# Mutating a nanobody against endoribonuclease YoeB

A phenylalanine in a loop near the C-terminus is the landmark of this site on the target, the bacterial endoribonuclease YoeB. The site also includes a leucine-rich loop, strands of mixed polarity and an acidic helix. Every structure and outcome here is computed, and none comes from measurement.

Target sequence: MSKKRSKKLSKSPESPSNESLEQLDRSSVFEPDFREDLRFWIESDRKVALRIMDLVEAVMRDPFDGIGKPEPLKYLAANTWSRRITDEHRLVYEVYRDRVKFLQARFHYSR

Starting nanobody: EVQLVESGGGLVQPGGSLTLSCAASGSTSIIDASAWYRQAPGKKRELVAGILRSGYTFYMDSVKGRFTISRDNAKNSVYLQMNSLRAEDTAVYYCAAFDLRGGPDAQYWGQGTLVTVSS

The predicted pose of the binder on its target:
């Protein structure tokens, strides 16, 4: 009876239901606006495009912590977050149990 | 520094339609995102729909397919088209706007417009 604690995938008290093991297996969804923004940066400033990809990788490792000062945008929509690309630009993404949706990676001054 | 004014509320029968408008003035170039919230008597204010400056939209489940949020950047305005209205949609509707670069608390609110759905 007691041995299951050591063998089983950490069956801590709350653990089975609370562990969210599938969080580490999230897929990435790149929305059209994000893909357009990334293309813009690839063509105009390669260093910014590389920074965006560093942020995407960090989000996939942990959507809620890491580089770029992750901040929840909960007053806009549930599970929506941002990270800083530059002083002017933000990566905006939406977190689900099974995926992260990357929504945009540029402030659109004249849109 | 940003002011929001809602309009378009009123009395409408179940199944009817109504369009809410939210006009922004002041330093409107800082607005990255807008949303409509509502609050019924005795209930908490809840997010109804949101829109990013890019045009990406968010909806609460109960309004999907019935409500449409849109924006007109030239007029600094955000709209909520409400179709197939139900009594449960009765509430004061608030427009909100957000400056994502000013941090999570950089937000602006209108004074609200009343929508009553009654037979």
């Amino acid at each position: 009876m007691s041995k299951k604690r050591s063998k089983k995938l950490s069956k801590s008290p709350e653990s089975p239901s609370n562990e969210s093991l599938e969080q580490l297996d999230r897929s990435s969804v790149f929305e059209p606006d994000f893909r357009e923004d990334l293309r813009f940066w690839i063509e105009s400033d390669r260093k910014v495009a590389l920074r965006i990809m560093d942020l995407v990788e960090a989000v996939m490792r942990d959507p809620f912590d890491g580089i770029g000062k992750p901040e929840p945008l909960k007053y806009l929509a549930a599970n929506t977050w941002s990270r800083r690309i530059t002083d002017e630009h933000r990566l905006v993404y939406e977190v689900y149990r099974d995926r992260v949706k990357f929504l945009q990676a540029r402030f659109h001054y004249s849109r | 520094e940003v002011q929001l004014v809602e309009s378009g509320g009123g009395l409408v029968q179940p199944g009817g339609s109504l369009t809410l408008s939210c006009a922004a003035s002041g330093s409107t170039s800082i607005i990255d995102a807008s949303a409509w919230y509502r609050q019924a008597p005795g209930k908490k204010r809840e997010l109804v729909a949101g829109i990013l400056r890019s045009g990406y939209t968010f909806y609460m489940d109960s309004v999907k397919g019935r409500f449409t949020i849109s924006r007109d950047n030239a007029k600094n305005s955000v709209y909520l088209q409400m179709n197939s209205l139900r009594a449960e949609d009765t509430a004061v509707y608030y427009c909100a706007a957000f400056d994502l670069r000013g941090g999570p608390d950089a937000q602006y609110w209108g004074q609200g417009t009343l929508v009553t759905v009654s037979s």

Numbering is sequential along each chain, with no antibody scheme. Mutations are always in the binder, and each mutant is compared with the template, the best design so far.

In the starting model, CDR1 and CDR3 meet that landmark, YoeB's Phe107. CDR2 lies across the target's Glu94 and Leu103, while framework residues help cover its Tyr75 and Leu76.

## S34D+F58L

Q: What happens when S34D in CDR1 joins F58L in CDR2?

A: The mutant is expected to reduce affinity sharply. Binder Phe58 spans YoeB's Leu76, Ala77, Glu94 and Leu103, whereas leucine reaches only Leu76. Binder position 34 grazes that same nonpolar residue before and after, now with a charge. Either lost packing or poorly accommodated charge could be responsible.

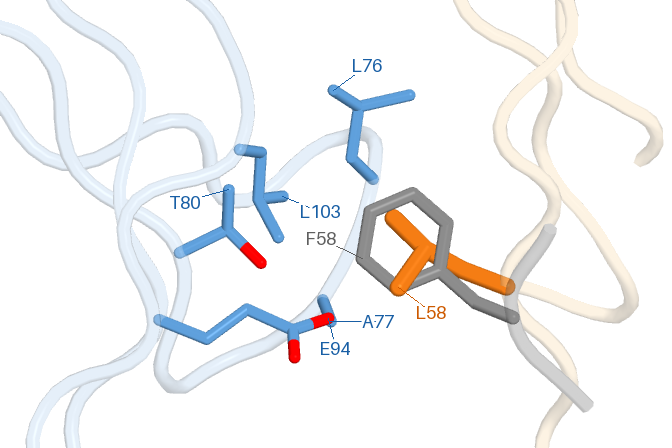
F58L, with the old side chain gray, the new one orange, and target Leu76, Ala77, Glu94 and Leu103 blue. Here and below, any dashes link polar atoms that lie close in one sampled model; the discussion ignores those that don't recur across predictions.

## D32I+L100W

Q: How does D32I+L100W fare, removing a CDR1 charge and enlarging a CDR3 side chain?

A: It underperforms badly in silico. In the template, binder Asp32 rests against YoeB's Phe107, and binder Leu100 against its Leu73. The mutant cannot be placed reliably on the target, so there are no new contacts to explain the loss.

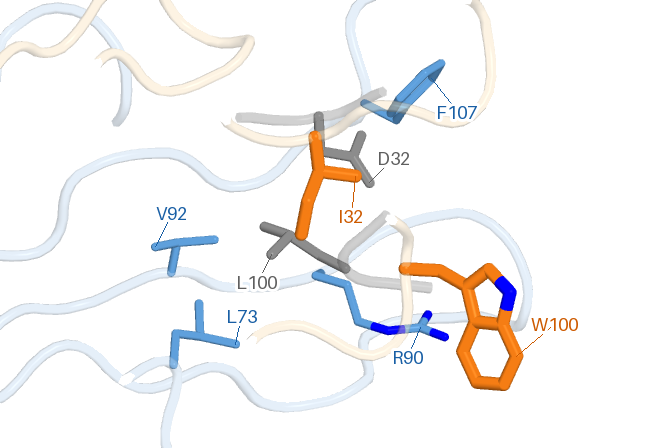
D32I+L100W laid onto the template's pose, near target Leu73, Arg90, Val92 and Phe107.

## D32E+R53N

Q: What comes of D32E+R53N, a longer acid paired with a neutral amide?

A: This pair is expected to enhance affinity. Binder Glu32 keeps the contact with YoeB's Phe107 and adds hydrogen bonds to its Gln104 and His108 backbone. Binder Asn53 lies against the target's His108 as arginine did, but also bonds to that backbone and touches Ser110. The added hydrogen bonds plausibly help, though neither mutation is isolated. Both enter the template.

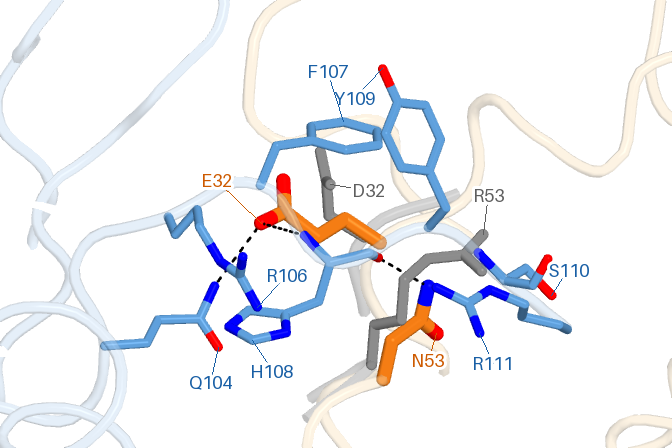
D32E+R53N beside target Gln104, Phe107, His108 and Ser110.

## S54R+F58S

Q: Where does S54R+F58S lead, enlarging one CDR2 residue and shrinking another?

A: It underperforms the template in silico. Binder Ser54 hydrogen-bonds to YoeB's Asp33 and Gln104; arginine instead forms salt bridges with its Asp33, Glu36 and Asp37. Binder Ser58, however, only skims the surface that phenylalanine covered. Losing the ring probably outweighs the charge pairing.

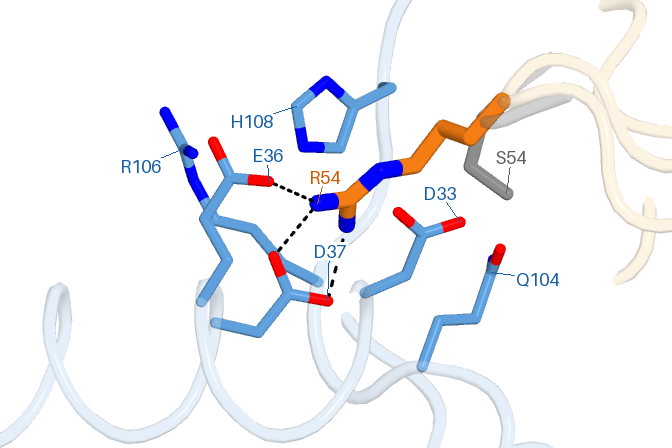
S54R with target Asp33, Glu36, Asp37 and His108.

## E32D+Y56R

Q: Suppose E32D+Y56R shortens the acid again and adds a positive charge to CDR2?

A: A large reduction in affinity is expected. Binder Asp32 loses the bonds to YoeB's Gln104 and His108. Binder Arg56 trades tyrosine's hydrogen bonds to the target's Glu94 and Lys101 for salt bridges with Glu31 and Glu94, while approaching the like charge of Lys101. The new bridges apparently cannot make up for what the pair gives away.

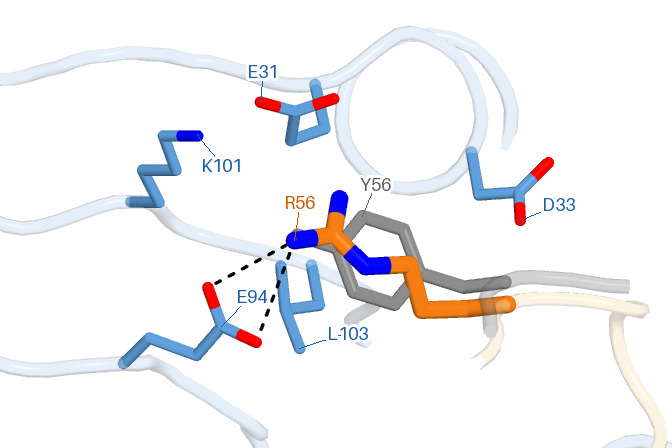
Y56R among target Glu31, Glu94, Lys101 and Leu103.

## N53L+F98Y

Q: What follows from N53L+F98Y, which removes an amide in CDR2 and adds a hydroxyl in CDR3?

A: In silico, the mutant underperforms by a wide margin. Binder Leu53 touches YoeB's His108 and Tyr109 but cannot make asparagine's hydrogen bond. Binder Tyr98 gains a bond to the target's Tyr75 backbone and gives up packing against Leu76. Either trade could be the costly one.

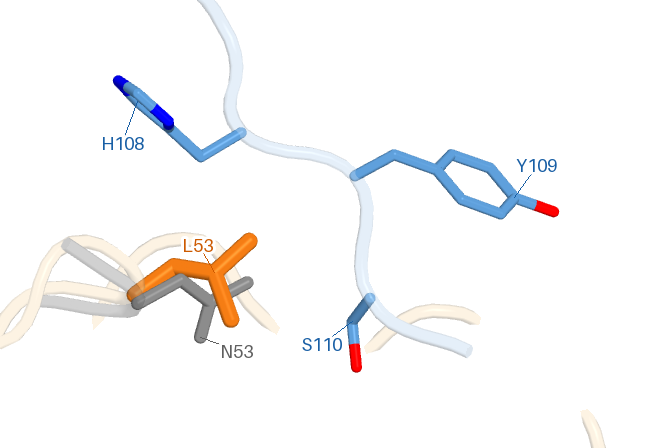
N53L next to target His108, Tyr109 and Ser110.

## A33T+R101L

Q: How does the design respond to A33T in CDR1 with R101L in CDR3?

A: It underperforms severely in silico, and no trustworthy pose emerges. In the template, binder Ala33 sits against YoeB's Leu76, while binder Arg101 contacts its Glu88, Arg90 and Phe107. Crowding by threonine or loss of arginine's reach might matter, but both are guesses.

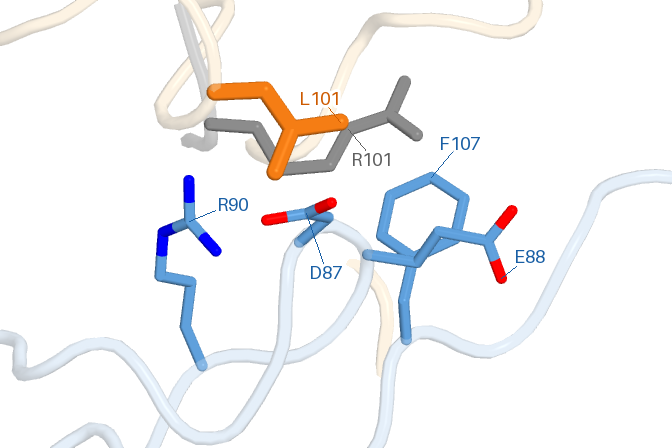
R101L with target Asp87, Glu88, Arg90 and Phe107.

## S54A+Y56K

Q: What is the effect of S54A+Y56K, which takes two hydroxyls out of CDR2?

A: Predicted affinity is essentially unchanged, and the template stays. Binder Ala54 loses the hydrogen bonds to YoeB's Asp33 and Gln104. Binder Lys56 loses those to the target's Glu94 and Lys101 and sits near the latter's positive charge, though it still touches Leu103. The contacts do not explain why this is tolerated.

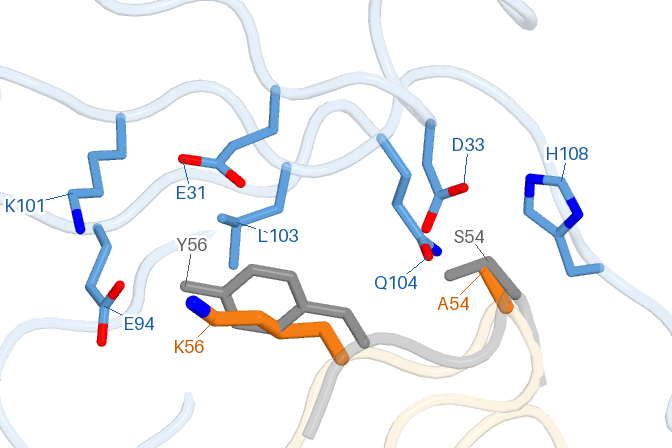
S54A+Y56K near target Asp33, Glu94, Lys101, Leu103 and Gln104.

## S34N+S54R

Q: And if two serines are replaced, as in S34N+S54R?

A: The mutant outperforms the template in silico. Binder Arg54 again bridges to YoeB's Asp33, Glu36 and Asp37, this time with binder Phe58 intact. Binder Asn34 only brushes the target's Leu76. Elsewhere, binder Ser29, Ile31 and Asn53 gain hydrogen bonds to YoeB's Ser110 as some contacts with its His108 lapse. Charge pairing with the acidic helix is a plausible reason, although S34N may contribute. Both mutations are carried forward.

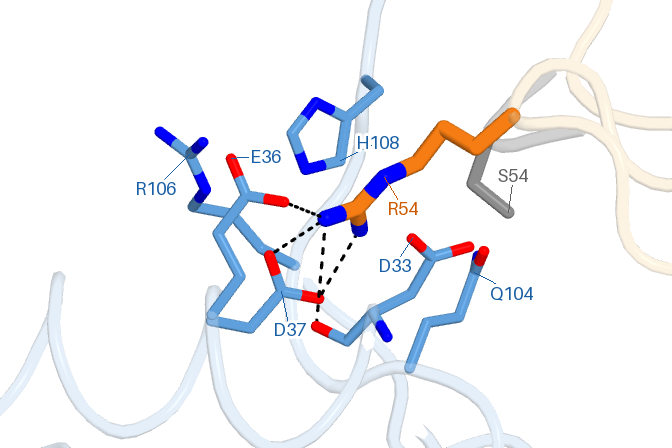
S54R alongside target Asp33, Glu36, Asp37 and Arg106.

## N53R+F58S

Q: What does N53R+F58S do to this new template?

A: It is expected to reduce affinity. Binder Arg53 leans on YoeB's His108 without asparagine's hydrogen bonds, and CDR1 loses its bonds to the target's Ser110 and Gln104. Binder Ser58 again leaves the patch between YoeB's Leu76 and Leu103 largely uncovered, a likely source of the loss.

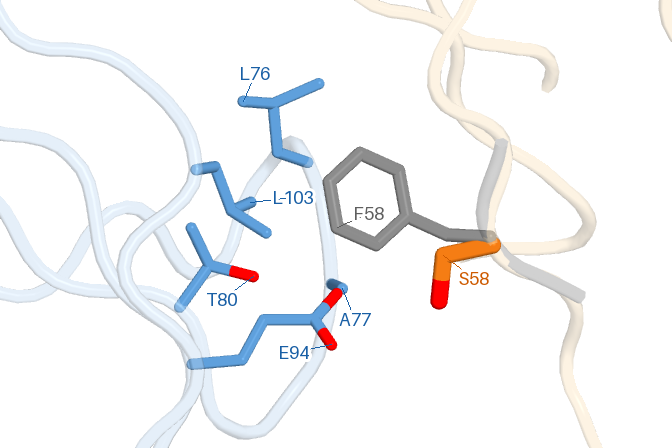
F58S facing target Leu76, Ala77, Glu94 and Leu103.

## N53R+D99N

Q: What does N53R do when its partner is D99N in CDR3?

A: This combination is expected to enhance affinity, and it becomes the template. Binder Arg53 makes the same trade as before, while binder Asn99, like the aspartate, hardly meets YoeB's Phe107. Binder Glu32 regains its bond to the target's His108 backbone. Binder Arg54 and Leu100 gain contacts with YoeB's Arg106 and Phe107 respectively, but they do so in the previous mutant too. Removing a negative charge may help, though the contacts offer no clear explanation.

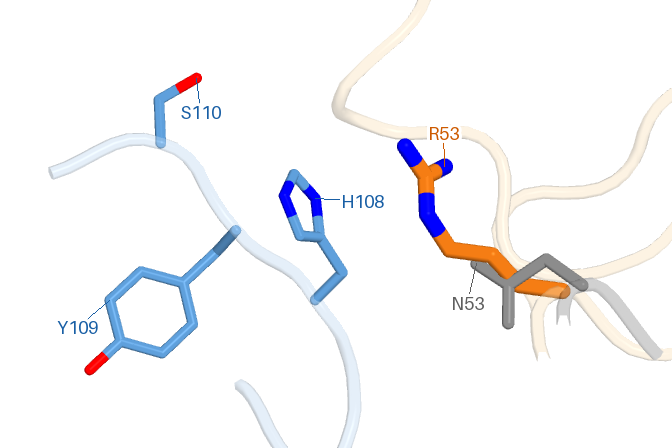
N53R beside target His108, Tyr109 and Ser110.

## N34D+F58N

Q: How does N34D+F58N compare, with an acid in CDR1 and an amide in CDR2?

A: It underperforms heavily in silico. Binder Asn58 bonds to the backbone of YoeB's Leu76 but surrenders all of the ring's packing, which appears a poor exchange. Binder Asp34 makes only glancing contact. Still, both large losses involving position 58 include Asp34, so that acid may carry its own penalty.

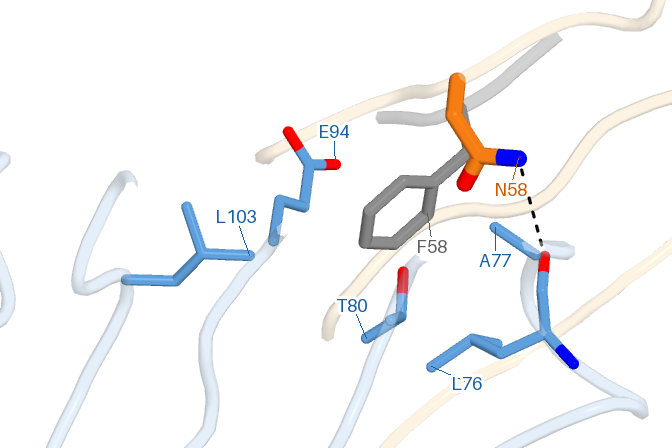
F58N with target Leu76, Ala77, Glu94 and Leu103.

## E32L+R53T

Q: What happens when E32L+R53T removes a charge of each sign?

A: Affinity is expected to fall steeply. Binder Leu32 still meets YoeB's Phe107 but cannot bond to its His108 backbone. Binder Thr53 leaves that histidine for a hydrogen bond to the target's Gln104, and binder Arg54 loses its bonds to the target backbone. This suggests that nonpolar contact does not replace the polar network here.

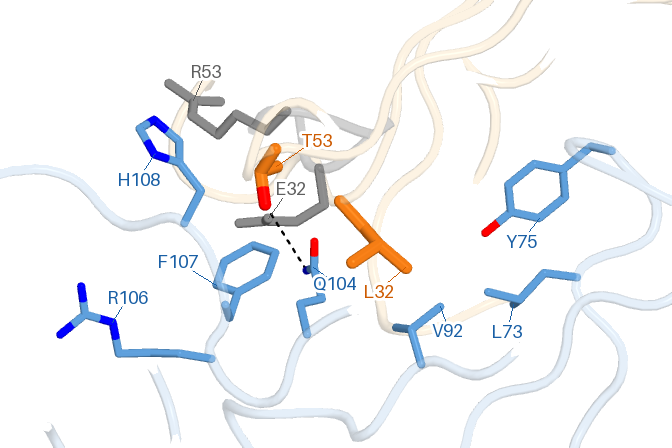
E32L+R53T near target Gln104, Arg106, Phe107 and His108.

## A35V+R101Y

Q: What results from A35V+R101Y, a branched residue in CDR1 and an aromatic one in CDR3?

A: The mutant greatly underperforms in silico. Binder Val35 gains packing against YoeB's Leu76. Binder Tyr101 keeps the contact with the target's Phe107 and its own backbone bond to Arg90, but loses Glu88 and the packing against Arg90. Arginine may suit this partly acidic surface better, though valine could also be at fault.

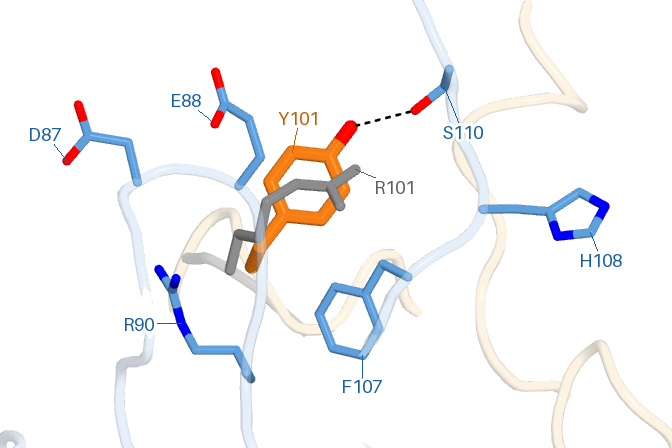
R101Y among target Asp87, Glu88, Arg90 and Phe107.

## E32L+Y56F

Q: Which way does E32L+Y56F go, with two side chains made less polar?

A: Reduced affinity is expected. Binder Leu32 touches YoeB's Phe107 and Tyr109 but again lacks the bond to His108. Binder Phe56 preserves tyrosine's packing without its bonds to the target's Glu94 and Lys101. Since S54A+Y56K tolerates losing those bonds, position 32 is the likelier cause, though it is not isolated.

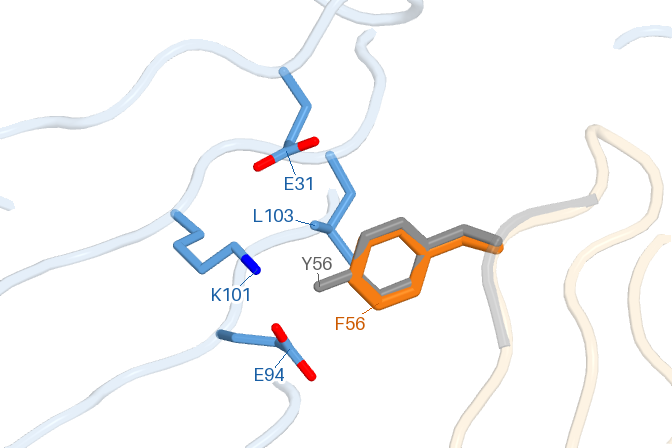
Y56F beside target Glu31, Glu94, Lys101 and Leu103.

## S29D+L52I

Q: What about S29D+L52I, which adds an acid and swaps leucine for its isomer?

A: The pair is expected to reduce affinity greatly. Binder position 52 shifts its packing from YoeB's Leu103 to Leu76, while position 29 stays at the fringe of the target's tail. Binder Arg53 also loses contact with YoeB's His108. Altered branching may unsettle CDR2, but these modest changes do not readily explain so large a drop.

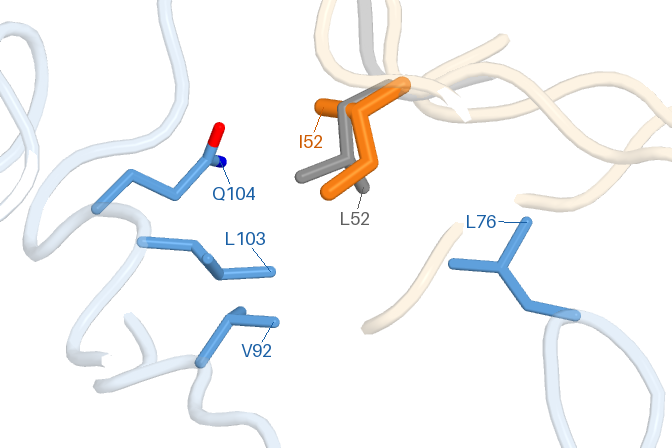
L52I with target Leu76, Val92, Leu103 and Gln104.

## R53H+L100R

Q: How does R53H+L100R fare, removing an arginine from CDR2 and adding one to CDR3?

A: It falls far short of the template in silico. Binder Arg100 forms a salt bridge with YoeB's Glu88 but abandons its Leu73 and Tyr75. Binder His53 gains the target's Phe107 and His108 backbone as binder Glu32 loses both. The new charge pair may not compensate for the lost hydrophobic cover.

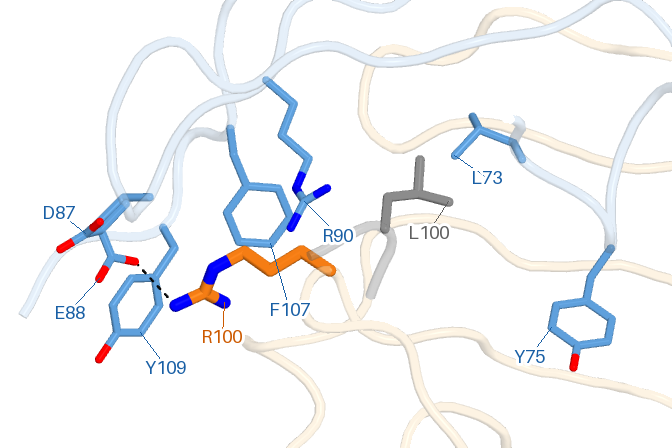
L100R among target Leu73, Tyr75, Glu88 and Phe107.

## D32E+S34N+S54R+D99N

The best design overall is the template reached with N53R+D99N. It carries D32E+S34N+S54R+D99N, with position 53 back at its original arginine. It far outperforms the starting nanobody in silico, and its interface is predicted with confidence.

Final sequence: EVQLVESGGGLVQPGGSLTLSCAASGSTSIIEANAWYRQAPGKKRELVAGILRRGYTFYMDSVKGRFTISRDNAKNSVYLQMNSLRAEDTAVYYCAAFNLRGGPDAQYWGQGTLVTVSS

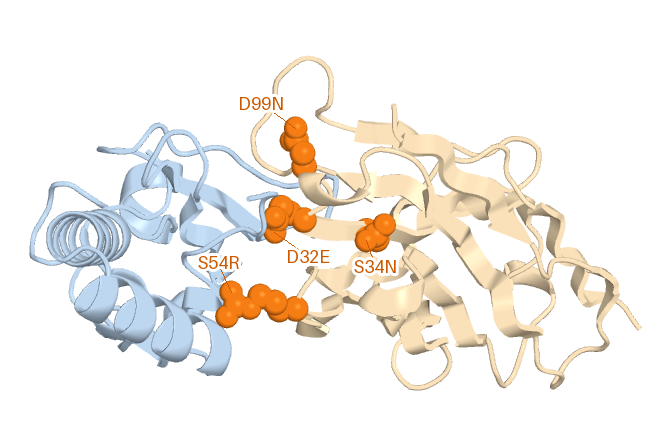
The final complex, with the target pale blue, the binder pale orange and the side chains that differ from the start as orange spheres.

## What YoeB wants from a binder

The predictions favor a hydrophobic center. Binder Phe58 spans YoeB's Leu76 and Leu103, supported by binder Ala33, Leu47 and Leu52, while binder Tyr37, Phe98 and Leu100 cover the target's Tyr75.

Around that center, they favor long, charged side chains on the binder: glutamate at 32 to reach YoeB's His108 backbone, arginine at 54 for its acidic helix, and arginine at 101 for its Glu88 and Phe107. Binder position 53 accepts arginine or asparagine, and neutral asparagines fit at 34 and 99. Tyrosine at 56 offers both packing and hydrogen bonds, although lysine is tolerated alongside S54A.

The predictions disfavor shrinking Phe58, placing an acid at 34, making 32 hydrophobic, and replacing Leu100 or Arg101. Because the mutations come in pairs, each preference is an inference. Taken together, they favor adding salt bridges at the edge of the site while leaving its central packing intact.